Client: The target is a PemK/MazF family toxin from a type II toxin-antitoxin system of unclassified Candidatus Riflebacteria.

Its sequence is: MTRIKRGSVVLVEVVFSSGFGAKLRPALVISTSEYNKNRGEVIVSGITSNTKQLHDGDTVISEWEKAGLKVPSLATAILQTVKKDRIQKCLGQIDELDFARIEKNISAVIGFSIADKK

The starting minibinder, 65 residues long, is: SPEEAEIAALYLLSTIEEDLKNNGDTPHVRRLMKMAQKAYDKGEFSEKIKKLYEKLLKKYNEVVQ

Folding the sequences together gives this model.
């Protein structure tokens, strides 16, 4: 059984306004190990296969196949806190270089000045 | 989008198939099969996904008897 950690690529039951659970969608766990360990939820970034329309905060996932995704995909800045029991499967782990780019792009959208130490 | 819906359905069916193969007919597999059947009955699957679901259903029935 693969443990869910920061950088895990997971399949989550669709929970937005539709409410239908007929489909599973990929998401990237961005919450820390401490948060994940101490809570019943994790924080995820949505993953989309619509690679032709880049929005602010989107990041092309270079190593999508090694991460367990079935098609070329983007990580988005659409964040959601999800209960662990809504995670149906762990597909794999995001590549470290992809994750670094994803972190930077999400931080810019939510207005964090993380790269302030230059 | 229709393409994202198709891929989400593919993730669902492949998860069921893998879990059925590894664990057999469990409550989890039954729940996922019910989700897939609802989408099938509502006409939400493309022809490609319908064929995949029908093959999966045959495998499932062989396990369940």
């Amino acid at each position: 059984m693969t443990r869910i950690k920061r950088g895990s690529v997971v399949l989550v039951e669709v929970v937005f306004s539709s409410g239908f659970g007929a489909k599973l969608r990929p998401a990237l766990v961005i919450s820390t190990s401490e948060y994940n360990k101490n809570r019943g939820e994790v924080i995820v970034s949505g993953i989309t296969s619509n690679t032709k329309q880049l929005h602010d905060g989107d990041t092309v996932i270079s190593e999508w196949e090694k991460a367990g995704l079935k098609v070329p995909s983007l990580a988005t800045a659409i964040l959601q806190t999800v209960k662990k029991d809504r995670i149906q499967k762990c597909l794999g782990q995001i590549d470290e270089l992809d994750f670094a780019r994803i972190e930077k792009n999400i931080s810019a959208v939510i207005g964090f000045s993380i790269a302030d130490k230059k | 989008s229709p393409e994202e819906a198709e891929i989400a359905a593919l993730y669902l069916l492949s998860t069921i198939e893998e879990d059925l193969k590894n664990n057999g007919d469990t409550p989890h597999v039954r729940r996922l099969m019910k989700m897939a059947q609802k989408a099938y009955d509502k006409g939400e699957f493309s022809e490609k996904i319908k064929k995949l679901y029908e093959k999966l259903l045959k495998k499932y029935n062989e396990v369940v008897q």

How does it sit?

Consultant: The structures and binding effects are all computed, so however plausible, they are not measurements. On the binder's first helix, Tyr11 lies against target Leu11, Pro26 and Lys70, flanked by polar contacts from Glu4 and Glu18. The second helix reaches target Glu13 and Ala22. This design is our reference until a variant improves on it.

Client: On the first helix, Glu4 hydrogen-bonds to target Thr48, and Thr15 touches target Leu24. What if both become Leu?

Consultant: That variant is a poorer predicted binder, with no reliable placement on the target. Leucine cannot make glutamate's hydrogen bond, which may matter, but either change could be responsible.

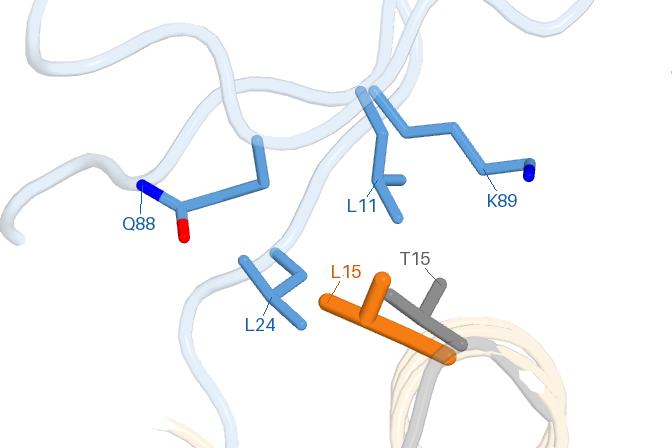
Thr15 to Leu near target Leu24 and Lys89, with the old side chain gray, the new one orange and target residues blue. In every panel, a dashed line is a polar contact in that particular model; a bond that most other predictions lack is treated as absent in the text.

Client: And Glu4 to Asp, at that same contact with target Thr48?

Consultant: Predicted binding is about level, so Glu4 stays. Aspartate hydrogen-bonds to target Thr48 and Ser49, suggesting a shorter acid also suits this loop.

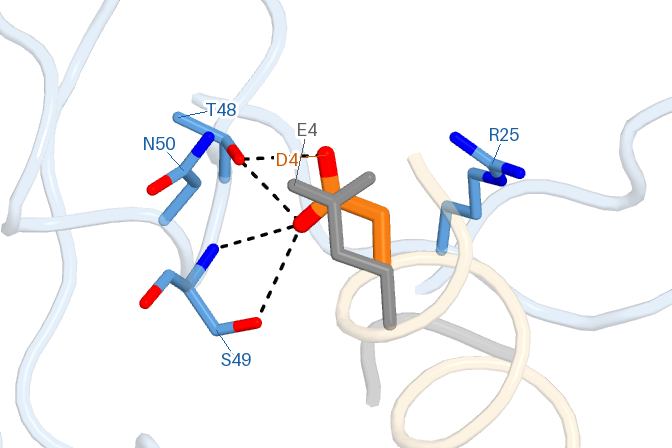
Glu4 to Asp beside target Thr48 and Ser49.

Client: Tyr11 also hydrogen-bonds to the target's Lys70 backbone, while Leu12 meets target Ala22 and Leu24. What about Tyr11 to Met with Leu12 to Glu?

Consultant: The calculation strongly disfavors the pair and finds no dependable pose. Removing a ring while putting charge against nonpolar residues probably spoils the fit.

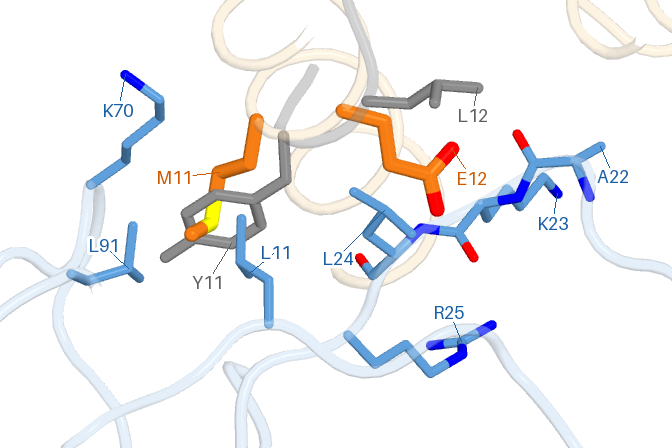
Tyr11 to Met and Leu12 to Glu, overlaid on the earlier pose near target Leu11, Ala22 and Leu24.

Client: Glu18 forms a salt bridge with target Lys89. Suppose we change Glu18 to Asp and Tyr11 to Glu?

Consultant: The modelled interaction gets much weaker, and the binder's position is uncertain. Glutamate likely suits tyrosine's greasy surroundings poorly, and the shorter aspartate may strain the bridge.

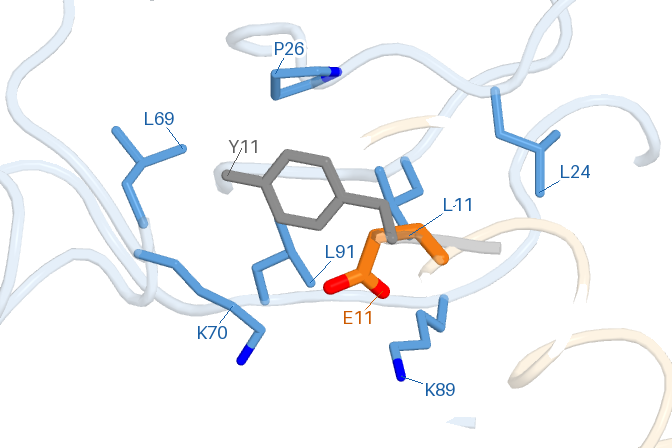
Tyr11 to Glu among target Leu11, Pro26 and Lys70.

Client: Ala8, on the first helix, rests against target Lys23. What does Ala8 to Ser do?

Consultant: It is predicted to boost binding and joins the reference. Serine hydrogen-bonds to the backbone of target Leu24, although Thr15 loses touch with that residue. A small polar group seems to suit this strand.

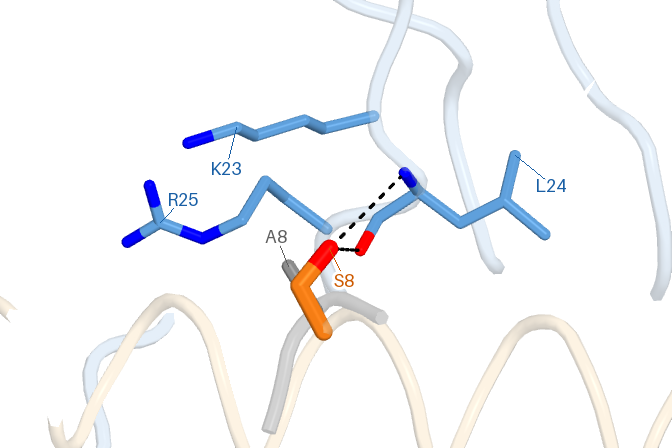
Ala8 to Ser beside target Lys23, Leu24 and Arg25.

Client: On the second helix, His28 leans on target Gln88. How about His28 to Phe?

Consultant: The prediction hardly moves, and histidine remains. Phenylalanine meets the same glutamine, so either ring apparently serves.

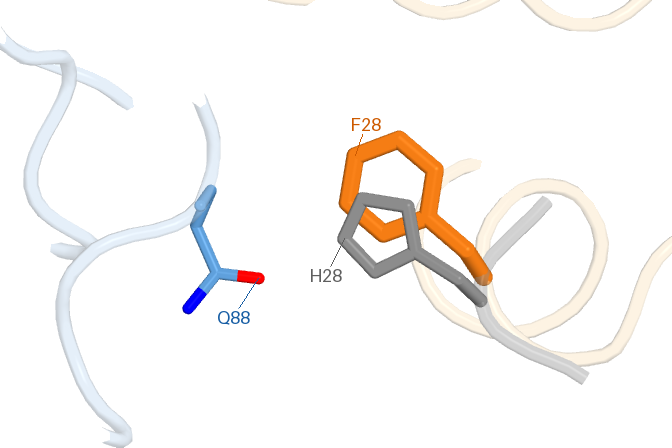
His28 to Phe next to target Gln88.

Client: Ala5 on the first helix grazes target Lys23, and Lys42 on the second lies against target Phe20. What of Ala5 to Glu with Lys42 to His?

Consultant: This is a better predicted binder, and both changes carry forward. Glu5 forms a salt bridge with target Lys23, His42 keeps the phenylalanine contact, and Ser8 shifts its hydrogen bond to target Arg25. The new charge pair is a plausible cause, though histidine may contribute.

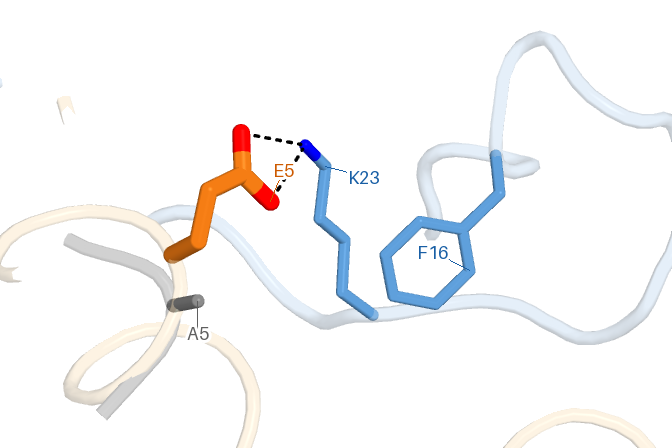
Ala5 to Glu near target Phe16 and Lys23.

Client: Glu4 now also pairs with target Arg25, and Ala39 on the second helix touches target Phe16. What happens with Glu4 to Lys and Ala39 to Val?

Consultant: They are predicted to diminish binding sharply. Lys4 only brushes target Thr48 and Ser49, and Val39 has no lasting contact. A positive charge beside the arginine is probably unwelcome, though valine's bulk could also hurt.

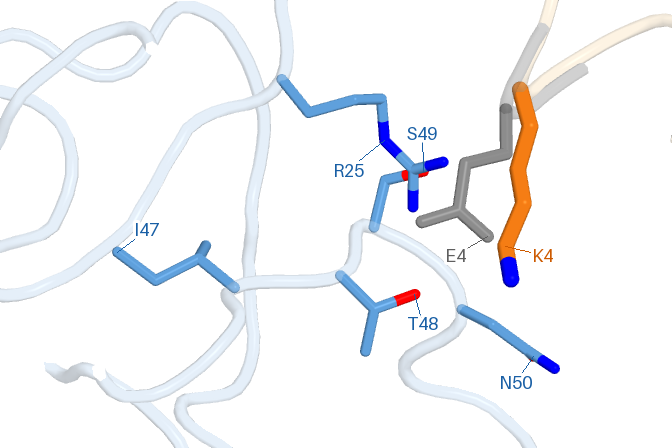
Glu4 to Lys near target Arg25, Thr48 and Ser49.

Client: Leu32 on the second helix contacts target Gln88. What about Leu32 to Val, plus Tyr11 to Met at the target's Leu11 and Pro26 patch?

Consultant: The result is a far poorer predicted binder without a trustworthy pose. Losing tyrosine is again a suspect, but valine, a weaker helix former, may share the blame.

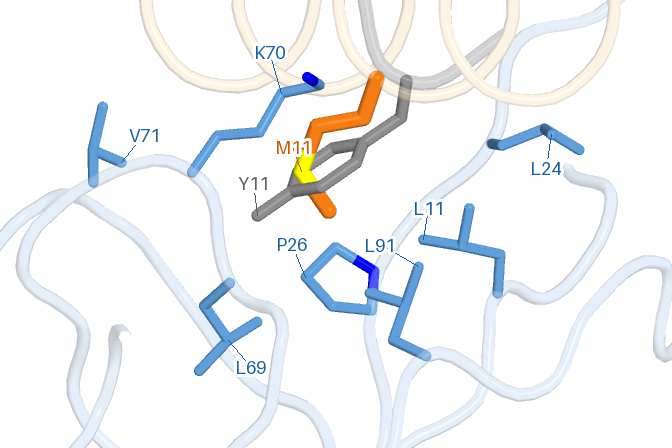
Tyr11 to Met, overlaid on the earlier pose near target Leu11, Pro26 and Lys70.

Client: Neither Glu6 on the first helix nor Tyr53 on the third consistently touches the target. How do Glu6 to Asp and Tyr53 to Phe fare?

Consultant: The calculation favors them, making this the reference. Neither new residue engages the target. Tyr11 gains contact with target Leu24, but the contacts offer no clear explanation.

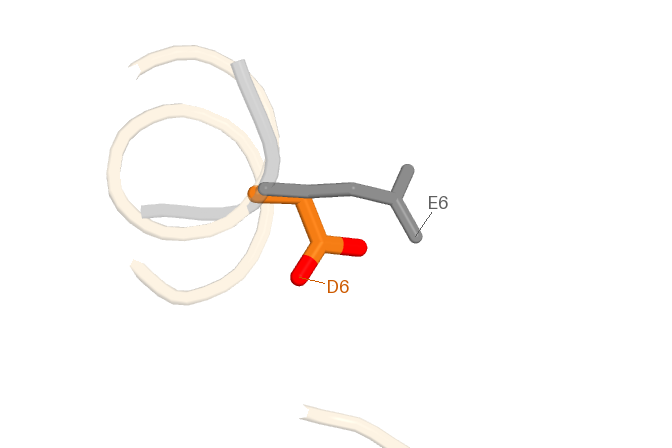
Glu6 to Asp, with no target residue close enough to draw.

Client: Glu5 pairs with target Lys23, and His42 meets target Phe20. What about Glu5 to Asp with His42 to Ser?

Consultant: The modelled interaction gets weaker. Asp5 bridges to target Lys23 and Arg25 but no longer nestles against the lysine, while Ser42 still touches target Phe20. Smaller side chains may fit less snugly despite the added charge pairing.

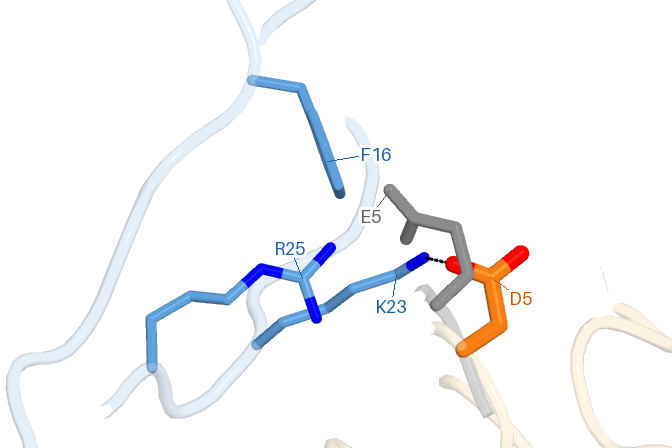
Glu5 to Asp near target Lys23 and Arg25.

Client: Glu4 holds target Arg25, Thr48 and Ser49, and nearby Ile7 touches target Val71. Suppose we change Glu4 to Arg and Ile7 to Tyr?

Consultant: That is heavily disfavored by the calculation. Tyr7 makes broader contact, including a hydrogen bond to target Ser73, but Arg4 merely skims target Arg25. As with lysine, reversing the charge is the likely problem, although the larger ring might also displace the helix.

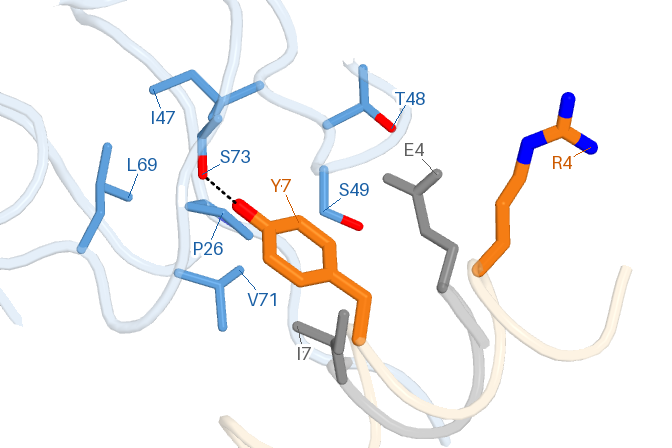
Ile7 to Tyr and Glu4 to Arg near target Thr48, Val71 and Ser73.

Client: Arg31 on the second helix has a salt bridge to target Glu13. What does Arg31 to Asn give?

Consultant: A better predicted binder, which becomes the reference. Asn31 gives up the bridge and scarcely reaches target Gln88, so the contacts don't explain the gain.

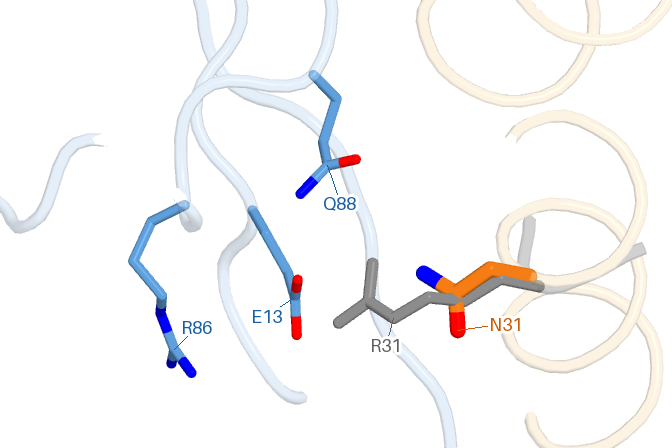
Arg31 to Asn near target Glu13 and Gln88.

Client: Along that helix, Met35 covers target Glu13 and Ala22, and Lys38 grazes target Phe20 and Gly21. What about Met35 to Arg with Lys38 to Tyr?

Consultant: The modelled interaction becomes far weaker. Arg35 bridges to target Glu13 and Tyr38 lies on target Phe20, but the binder loses links from Asp19 to target Lys89 and from His28 to the target's Gln88 backbone. The new contacts may come at the expense of the wider fit.

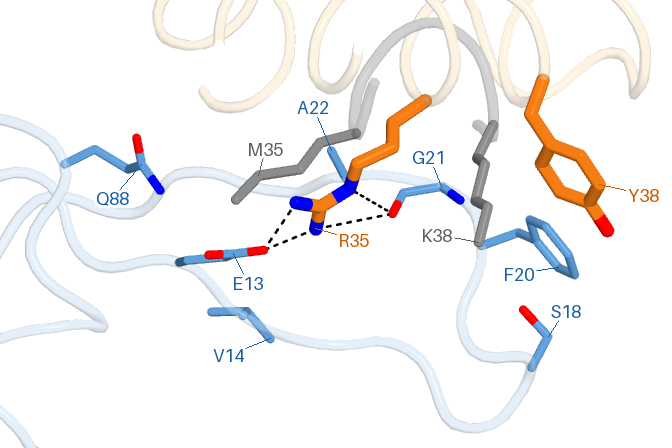
Met35 to Arg and Lys38 to Tyr near target Glu13, Phe20 and Ala22.

Client: And Met35 to Leu at that spot, together with Ile7 to Gln beside target Val71?

Consultant: Together they are predicted to boost binding, and both enter the reference. Each keeps its predecessor's partners, so the contacts reveal neither which change helps nor why.

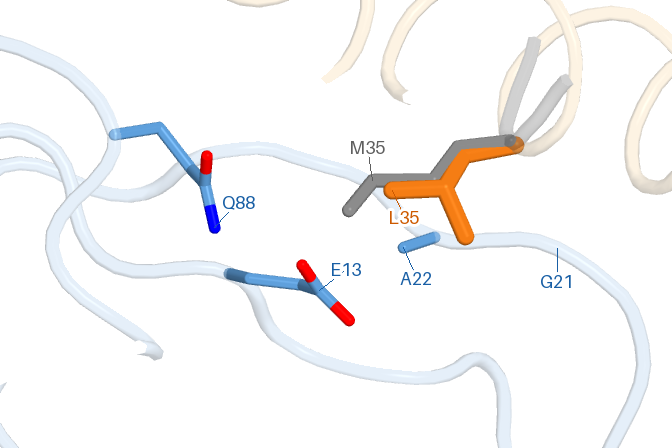
Met35 to Leu beside target Glu13 and Ala22.

Client: Tyr11 now touches target Leu11, Leu24, Pro26 and Lys70. What does Tyr11 to Met do alone?

Consultant: It makes a much poorer predicted binder. Methionine keeps the leucine and proline contacts but loses target Lys70, including the backbone hydrogen bond. This isolates tyrosine's importance, probably because it combines a broad ring with a hydroxyl.

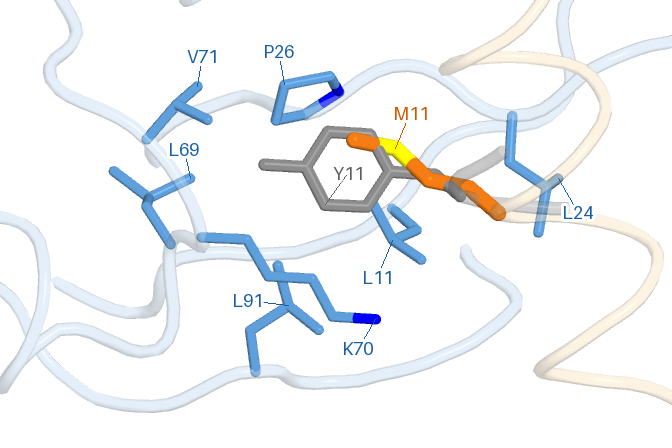
Tyr11 to Met among target Leu11, Leu24, Pro26 and Lys70.

Client: In a binder loop, Glu44 touches target Phe16 and hydrogen-bonds to target Ser18. How about Glu44 to Gln?

Consultant: Predicted binding is essentially unchanged, and Glu44 stays. Glutamine preserves both contacts, so the charge seems dispensable.

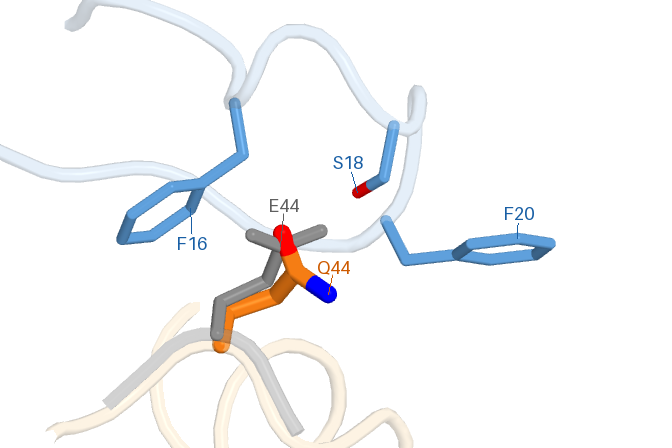
Glu44 to Gln near target Phe16 and Ser18.

Client: Leu35 sits on target Glu13 and Ala22, and His42 on target Phe20. What if we revert Leu35 to Met and His42 to Lys?

Consultant: The calculation strongly disfavors that. Met35 keeps the same partners, but Lys42 leaves target Phe20 for the backbone of target Gly19, and Ala39 loses target Phe16. A looser hold on this aromatic loop may be responsible, though the changes can't be separated.

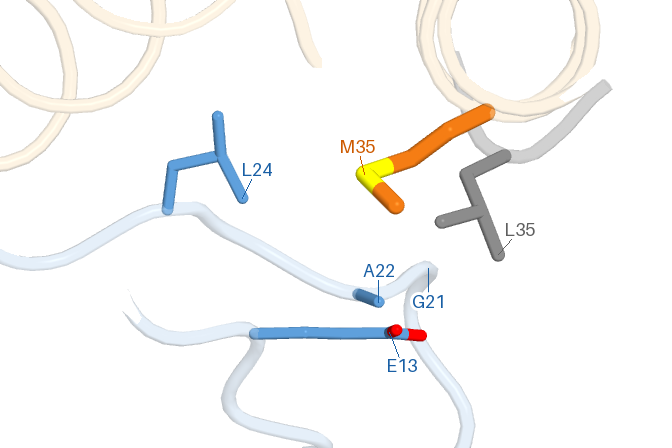
Leu35 to Met near target Glu13 and Ala22.

Client: Which design comes out best?

Consultant: The one carrying Glu5, Asp6, Gln7, Ser8, Asn31, Leu35, His42 and Phe53. It is a far better predicted binder than the start, with a confidently modelled interface.

Its sequence is: SPEEEDQSALYLLSTIEEDLKNNGDTPHVRNLMKLAQKAYDHGEFSEKIKKLFEKLLKKYNEVVQ

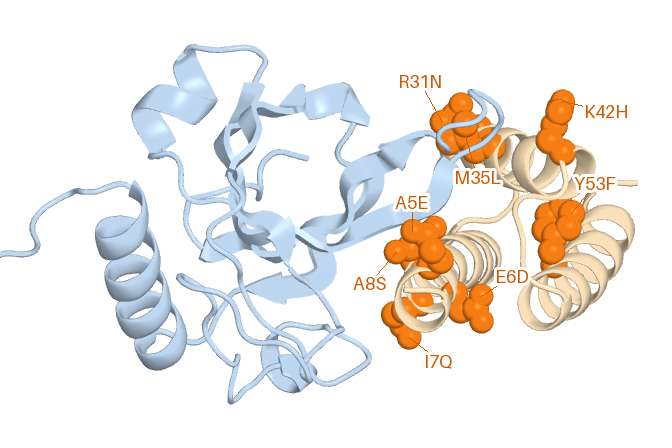
The final complex, with the target pale blue, the binder pale orange and side chains that differ from the start as orange spheres.

Client: So what does this target want from a binder?

Consultant: Most clearly, the predictions favor Tyr11, with its ring on the target's nonpolar patch and a hydrogen bond to the target's Lys70 backbone. They also favor an acid at binder position 4, facing target Arg25 and Thr48, and a small polar serine at 8. In the best model, Glu5, Glu18 and Asp19 pair with target lysines, while Leu35 covers target Ala22 and His42 meets target Phe20, though support for those choices is less direct. Position 28 accepts histidine or phenylalanine, and 44 an acid or its amide.

The predictions argue against replacing Tyr11 and, from paired changes only, against positive charge at 4 or 35 and an acid at 12. An extra salt bridge is no guarantee of better predicted binding.